Scientist: The target is an OmpR/PhoB-type domain-containing protein from Actinomycetes.

Target sequence: MNVLRLLVVEGRAAPPITADVKEDWVRPPVSKADLMARIAALRARSDVYAVPHVDPVGVLRYGSQSVTVSAIGTAVLSRLAADFGVLVEREELLGLLPGNDGDRNALDLQIMRLRRRIGPLGLGIRTVRGRGYVLVPQSSEETA

Starting nanobody, numbered sequentially: EVQLVESGGGLVQAGGSLRLSCVASGINISDNIMAWYRQPPGNERDWVATIGGEKLTYADSVKGRFTVSRDNAKNTLYLQMNSLEPEDTATYYCWDLINNIWGQGTLVTVSS

Backbone model:
Amino acid sequence: MNVLRLLVVEGRAAPPITADVKEDWVRPPVSKADLMARIAALRARSDVYAVPHVDPVGVLRYGSQSVTVSAIGTAVLSRLAADFGVLVEREELLGLLPGNDGDRNALDLQIMRLRRRIGPLGLGIRTVRGRGYVLVPQSSEETA
Amino acid sequence: EVQLVESGGGLVQAGGSLRLSCVASGINISDNIMAWYRQPPGNERDWVATIGGEKLTYADSVKGRFTVSRDNAKNTLYLQMNSLEPEDTATYYCWDLINNIWGQGTLVTVSS
Repeated sequence: MNVLRLLVVEGRAAPPITADVKEDWVRPPVSKADLMARIAALRARSDVYAVPHVDPVGVLRYGSQSVTVSAIGTAVLSRLAADFGVLVEREELLGLLPGNDGDRNALDLQIMRLRRRIGPLGLGIRTVRGRGYVLVPQSSEETA
Repeated sequence: EVQLVESGGGLVQAGGSLRLSCVASGINISDNIMAWYRQPPGNERDWVATIGGEKLTYADSVKGRFTVSRDNAKNTLYLQMNSLEPEDTATYYCWDLINNIWGQGTLVTVSS
């Protein structure tokens, strides 16, 4: 179910432990203001914790949207998505490309193609100059 | 079901050698991009080496000491580690990048 949920914990019962970013809990009594604040935080947290997932056939999914990418793009994107929000060094990404070259232009072209393809989903690839790339939320403001 | 099972880890003296194995089932490793990673105790997972088709790529920290190879008949990926240093102490994982499948890892401890 893709619905935000607030669980009501009564009395002295132990609150639930949940990894689901669409779930939270409250213990009455709770004011209307505090309840509304909890709901707003849950919505904000749910949006922040969306993570991209790339499947073996080259479909990237992020939130409710999806797009297909090329076979080479799938390798690079899968690596970036495996450490979403974390820098991946250029040397490692170059190892995923076909051919036996250190051709920096080949990786830059793949990154450019990926940026255009994934931007509409709210994802971007930030360049960390001299180091590599990082897949981040905040789509295409820097690349569109 | 796709599984990767690493083995060959253990305790070794600095300067020594080990060969790690990653046996695959449910996939054909000759068709995939495969990689070795390691996670030192209390630290993040670091890339070690990648093999895809005929291309071999290594992290700078292991170049000249580590060699990746595979035996397609046994569906097994290997990591030959020579001139081991205490800084190589880590749990070593193999990874099928395309299917996003990790092995359970094998611990390598290098004593000084």

Colleague: Nothing here is measured: every structure and outcome is a prediction.

Scientist: What does G52R+K55R+L97A do? In CDR2, Gly52 has no steady contact and Lys55 hydrogen-bonds to the backbone of target Leu94, Leu97 and Gly99. In CDR3, Leu97 rests against target Ser78, Arg79 and Leu96.

Colleague: Computed binding goes down. No reliable pose emerges, so the cause is unclear.

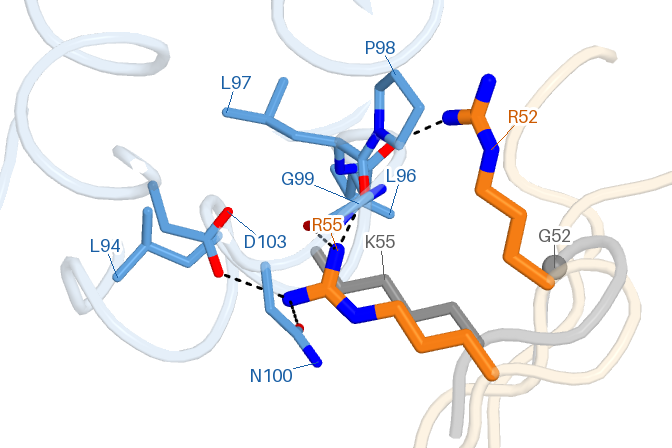
K55R and G52R near target Leu94, Leu97 and Gly99, with old side chains gray, new ones orange and target residues blue. Only one of the repeated predictions is pictured each time, with dashes for its possible hydrogen bonds; some don't hold up in repeat predictions, and the text doesn't count them.

Scientist: And Y58R+A59L+N99D? Tyr58 and Ala59 in CDR2 graze target Glu91, while Asn99 in CDR3 brushes target Pro56.

Colleague: It is predicted to destabilize the complex. The placement is uncertain, and such faint contacts don't explain the loss.

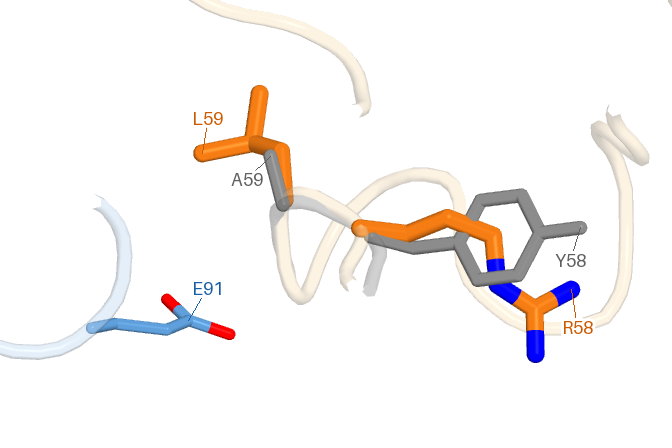
A59L and Y58R by target Glu91, overlaid on the earlier pose.

Scientist: What about G52R+I98F+N99L? Gly52 is free, Ile98 leans on target Pro56, and Asn99 skims it.

Colleague: Computed binding goes up, making this the incumbent. Arg52 reaches target Leu96 and hydrogen-bonds to its backbone, while Phe98 covers target Pro56 and Thr74. Leu99 has no steady partner, and binder Trp95 loses target Ala82. The longer side chains at 52 and 98 may help, though neither is isolated.

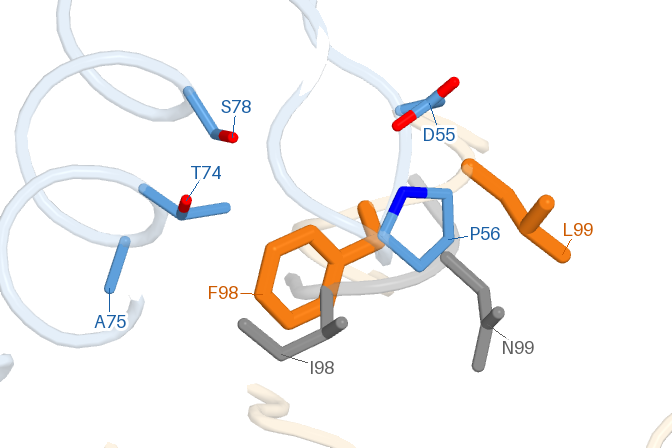
I98F and N99L near target Pro56 and Thr74.

Scientist: How does K55R+T57R+L99N fare? Lys55 holds the target backbone, Thr57 in CDR2 sits on target Gly95, and Leu99 is unengaged.

Colleague: Computed binding drops sharply. Without a dependable structure, I can't separate the three mutations.

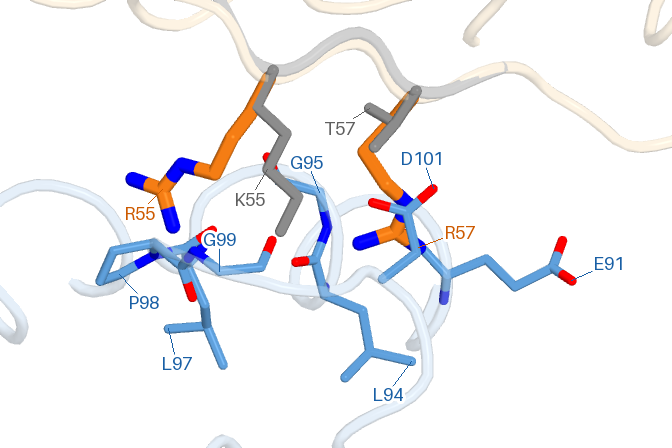
K55R and T57R near target Glu91, Gly95 and Gly99, on the earlier pose.

Scientist: And K55Y+W95Y+F98M? Lys55 bonds to the backbone, Trp95 in CDR3 lies against target Arg79, and Phe98 covers target Pro56 and Thr74.

Colleague: That is predicted to destabilize the complex greatly, and the pose is unresolved. Tyrosine probably cannot replace lysine's charged grip on several backbone carbonyls, and it offers less surface than tryptophan.

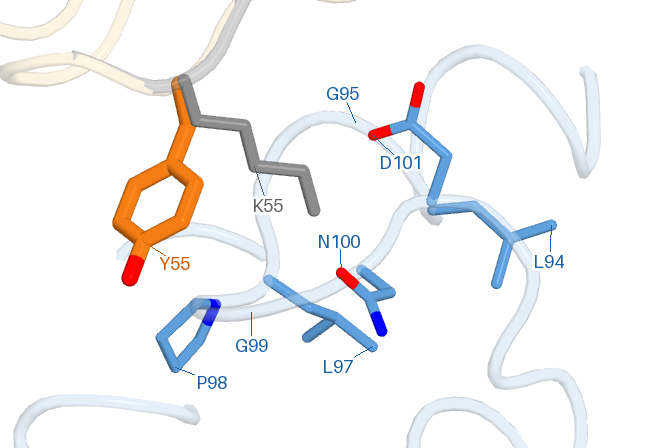
K55Y near target Leu94, Leu97 and Gly99, on the earlier pose.

Scientist: What happens with L97A+F98T? Binder Leu97 contacts target Ala75, Ser78 and Arg79, and Phe98 meets target Pro56 and Thr74.

Colleague: This is predicted to stabilize the complex and becomes the incumbent. Both smaller residues make only glancing contact. Binder Ile33 gains packing on target Leu96, and Tyr37 on target Arg79. Arg52 trades target Leu96, hydrogen bond included, for target Leu97, and binder Asn100 leaves target Ala82. A slimmer CDR3 may let the surrounding surface settle better.

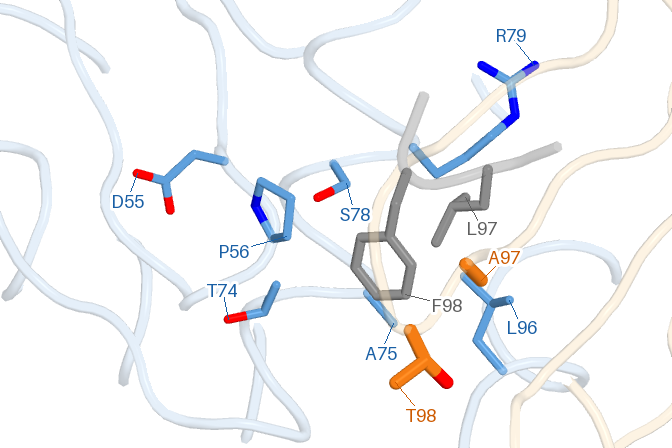
L97A and F98T near target Pro56, Thr74, Ala75 and Leu96.

Scientist: And Y58W+L99F+N100T? Tyr58 grazes target Glu91, and Leu99 now rests on target Pro56. Binder Asn100 hydrogen-bonds to the backbone of target Val54 and touches target Ser78.

Colleague: Computed binding goes down. Trp58 finds no steady partner, Phe99 keeps Pro56, and Thr100 keeps the hydrogen bond but packs against target Ala82. Despite gains elsewhere, including a backbone hydrogen bond from Ala97 to target Ser78, Trp95 loses target Leu96. That lost hydrophobic contact may be the cost.

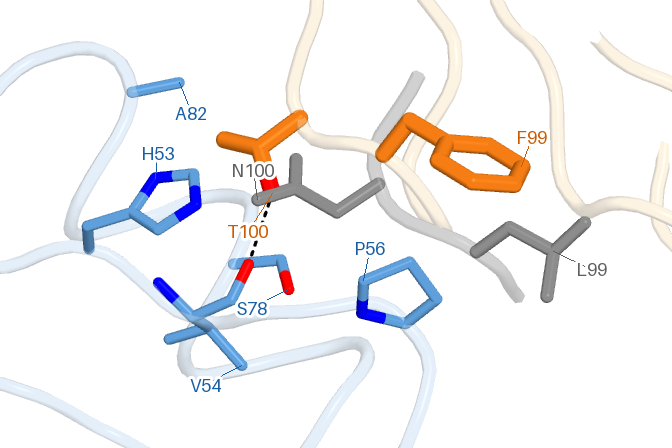
N100T and L99F near target Val54, Pro56, Ser78 and Ala82.

Scientist: What of T50M+R52Y+T57S in CDR2? Thr50 skims target Gly95 and Leu96, Arg52 lies along target Leu97 and Pro98, and Thr57 meets Gly95.

Colleague: Computed binding falls steeply, with no trustworthy pose. A rigid ring may follow that target loop less well than arginine's flexible chain.

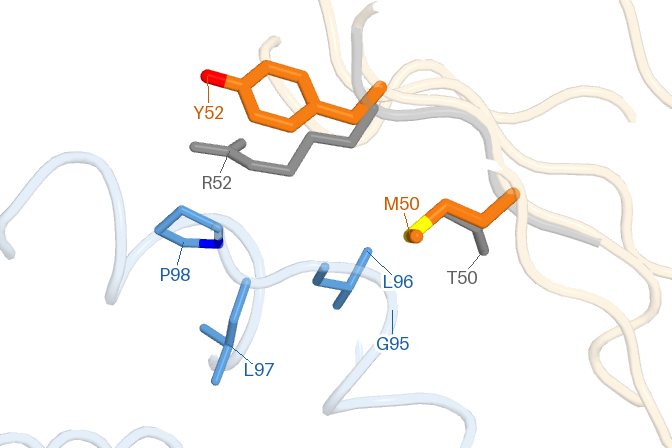
R52Y and T50M by target Gly95 through Pro98, on the earlier pose.

Scientist: And T50K+W95Y+L99Y? Thr50 makes light contact, Trp95 spans target Ser78, Arg79 and Leu96, and Leu99 touches target Pro56.

Colleague: Strong destabilization is predicted, and the binder's position is unclear. Both variants containing W95Y lose heavily, suggesting that the larger ring matters, though other mutations accompany it each time.

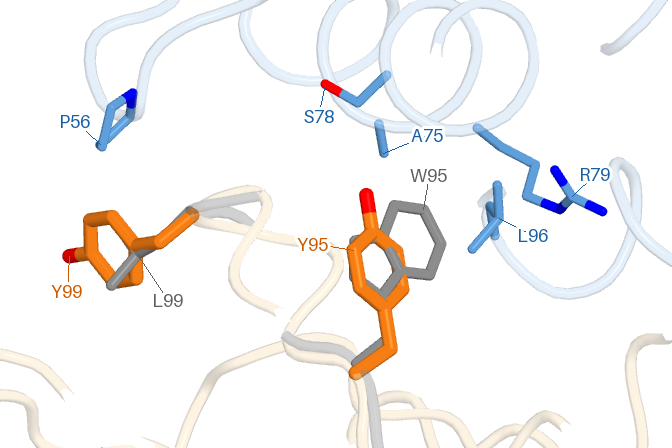
W95Y and L99Y near target Pro56, Ser78, Arg79 and Leu96, on the earlier pose.

Scientist: How about D31N+K55R? Asp31 in CDR1 has no steady contact. Lys55 now adds a salt bridge with target Asp101 to its backbone bonds.

Colleague: Computed binding goes far down, and no clear pose remains. Arginine keeps the charge, but its flat tip may not reproduce lysine's bonds in this setting.

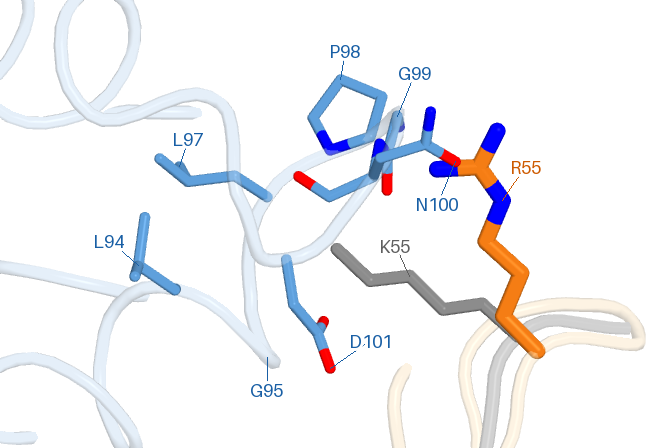
K55R near target Leu94, Leu97, Gly99 and Asp101, on the earlier pose.

Scientist: And R52I+Y58S+N100E? Arg52 lines target Leu97 and Pro98, Tyr58 brushes target Glu91, and binder Asn100 bonds to target Val54.

Colleague: The variant is predicted to destabilize the complex severely. It can't be placed reliably, but isoleucine lacks arginine's reach, and glutamate lacks asparagine's side-chain hydrogen-bond donor.

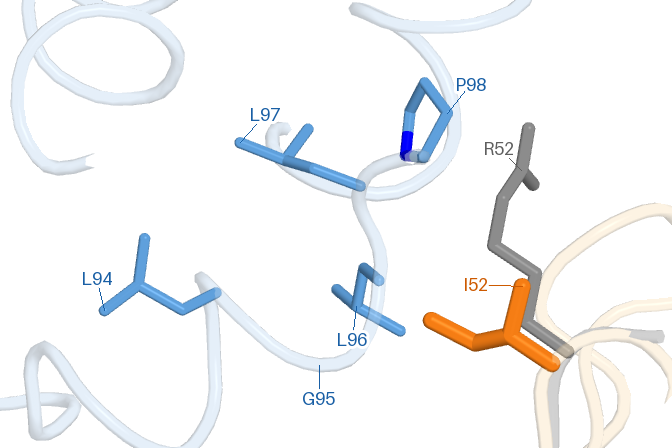
R52I near target Leu97 and Pro98, on the earlier pose.

Scientist: What does I33V+T98V+L99R give? Ile33 in CDR1 presses on target Leu96, Thr98 grazes target Pro56 and Thr74, and Leu99 rests on Pro56.

Colleague: A large drop in computed binding, with an uncertain structure. Shortening Ile33 and putting a charge beside the proline could each weaken nonpolar packing.

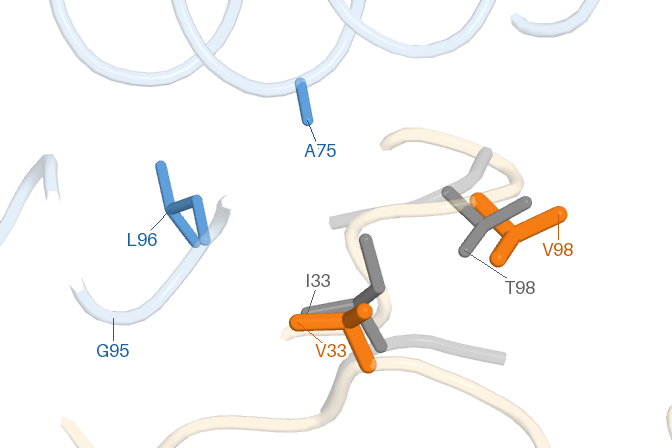
I33V and T98V near target Ala75, Gly95 and Leu96.

Scientist: And R52K+Y58L+L99M? The old residues meet target Leu97 and Pro98, Glu91 faintly, and Pro56, respectively.

Colleague: Computed binding plunges, leaving no credible pose. Positive charge alone may not suffice at 52, although the other mutations could be responsible.

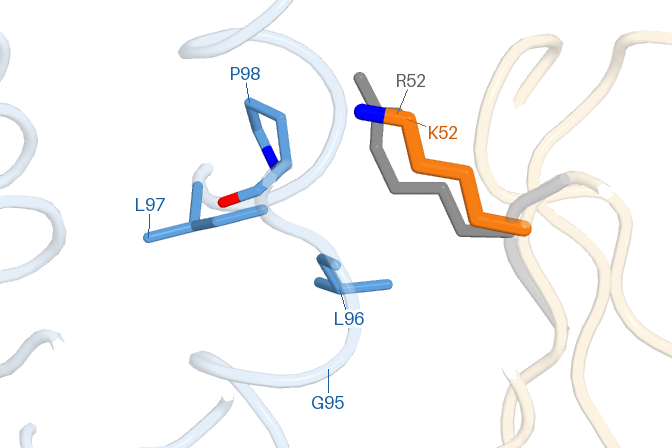
R52K by target Gly95 through Pro98, on the earlier pose.

Scientist: What about G53D+K55R+T57R? Gly53 has no steady partner, Lys55 holds the target backbone and Asp101, and Thr57 sits on target Gly95.

Colleague: Computed binding goes up, and this becomes the incumbent. Arg57 forms salt bridges with target Glu91 and Asp101 and hydrogen-bonds to the Glu91 backbone. Arg55 keeps only the backbone bond to target Gly99, while Arg52 gains bonds to the backbone of target Leu96 and Leu97. Asp53 makes no steady contact.

Pairing Arg57 with two acids plausibly helps. Yet the same two arginines appeared in a losing variant alongside L99N, so context seems to matter: Asp53, retaining Leu99 or the slimmer CDR3 could make the difference.

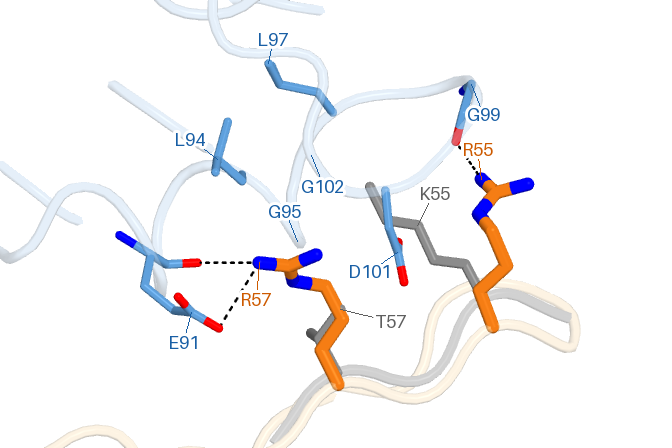
K55R and T57R near target Glu91, Gly99 and Asp101.

Scientist: And R57T+A97L? Arg57 bridges those acids, and Ala97 lightly touches target Ala75 and Leu96.

Colleague: It is predicted to destabilize the complex, and the binder docks differently. Thr57 grazes target Val86, while binder Leu97 lands on target Gly85, Val136 and Pro137. Lost salt bridges, restored bulk or both may disfavor the previous arrangement.

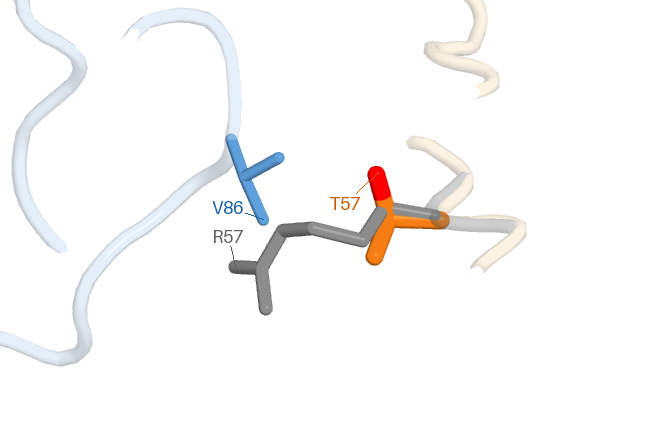
R57T near target Val86, with the old binder overlaid on the new pose.

Scientist: How does R52N+R55F do? Arg52 bonds to the backbone of target Leu96 and Leu97, and Arg55 to that of target Gly99.

Colleague: Computed binding goes down markedly, with no settled pose. Asparagine is probably too short for those bonds, and phenylalanine's side chain cannot donate any.

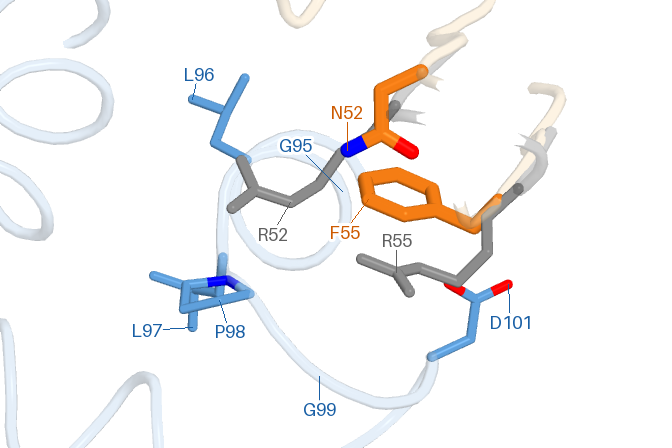
R55F and R52N near target Leu96, Leu97 and Gly99, on the earlier pose.

Scientist: And R57D+A97D+N100H? Arg57 pairs with target Glu91 and Asp101, Ala97 skims target Ala75 and Leu96, and binder Asn100 bonds to target Val54.

Colleague: Major destabilization is predicted. The geometry is unreliable, but Asp57 would likely repel the two acids, and Asp97 would bring charge to a nonpolar patch.

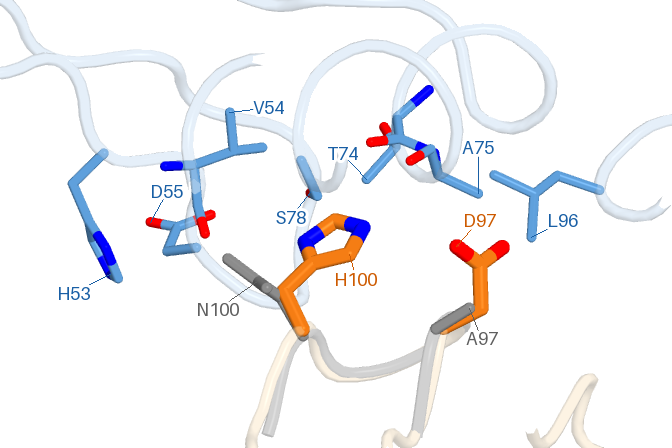
N100H and A97D near target Val54, Ala75 and Leu96, on the earlier pose.

Scientist: Which design comes out best overall?

Colleague: The incumbent, carrying G52R+G53D+K55R+T57R+L97A+I98T+N99L. Its computed binding is far above the start's, and its interface is confidently predicted.

Final sequence: EVQLVESGGGLVQAGGSLRLSCVASGINISDNIMAWYRQPPGNERDWVATIRDERLRYADSVKGRFTVSRDNAKNTLYLQMNSLEPEDTATYYCWDATLNIWGQGTLVTVSS

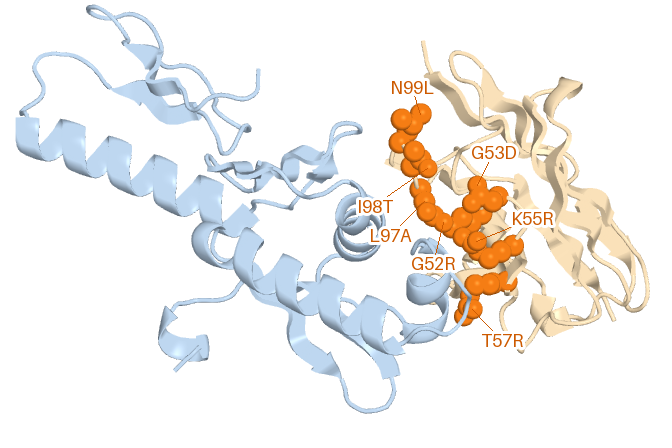
The final complex, with the target pale blue, the binder pale orange and side chains that differ from the start as orange spheres.

Scientist: So what does this target want from a binder?

Colleague: The predictions favor long, positive hydrogen-bond donors in CDR2: arginine at 52 and arginine or lysine at 55 for the target backbone from Leu96 to Gly99, and Arg57 for target Glu91 and Asp101. Binder Ile33 and Trp95 supply hydrophobic cover for target Leu96. In CDR3, they favor small residues at 97 and 98, leucine at 99 against target Pro56, and asparagine at 100 for the target Val54 backbone.

The framework contributes too: Tyr37 hydrogen-bonds to target Arg79 and Glu92, Trp47 lies on target Glu91 and Glu92, and Arg45 pairs with target Asp83.

The predictions argue against replacing Arg52, shrinking Trp95, or putting aromatics at 55 or acids at 57 and 97. Every variant changes several residues, so these preferences are inferences about combinations, and a mutation that loses in one setting can be part of a gain in another.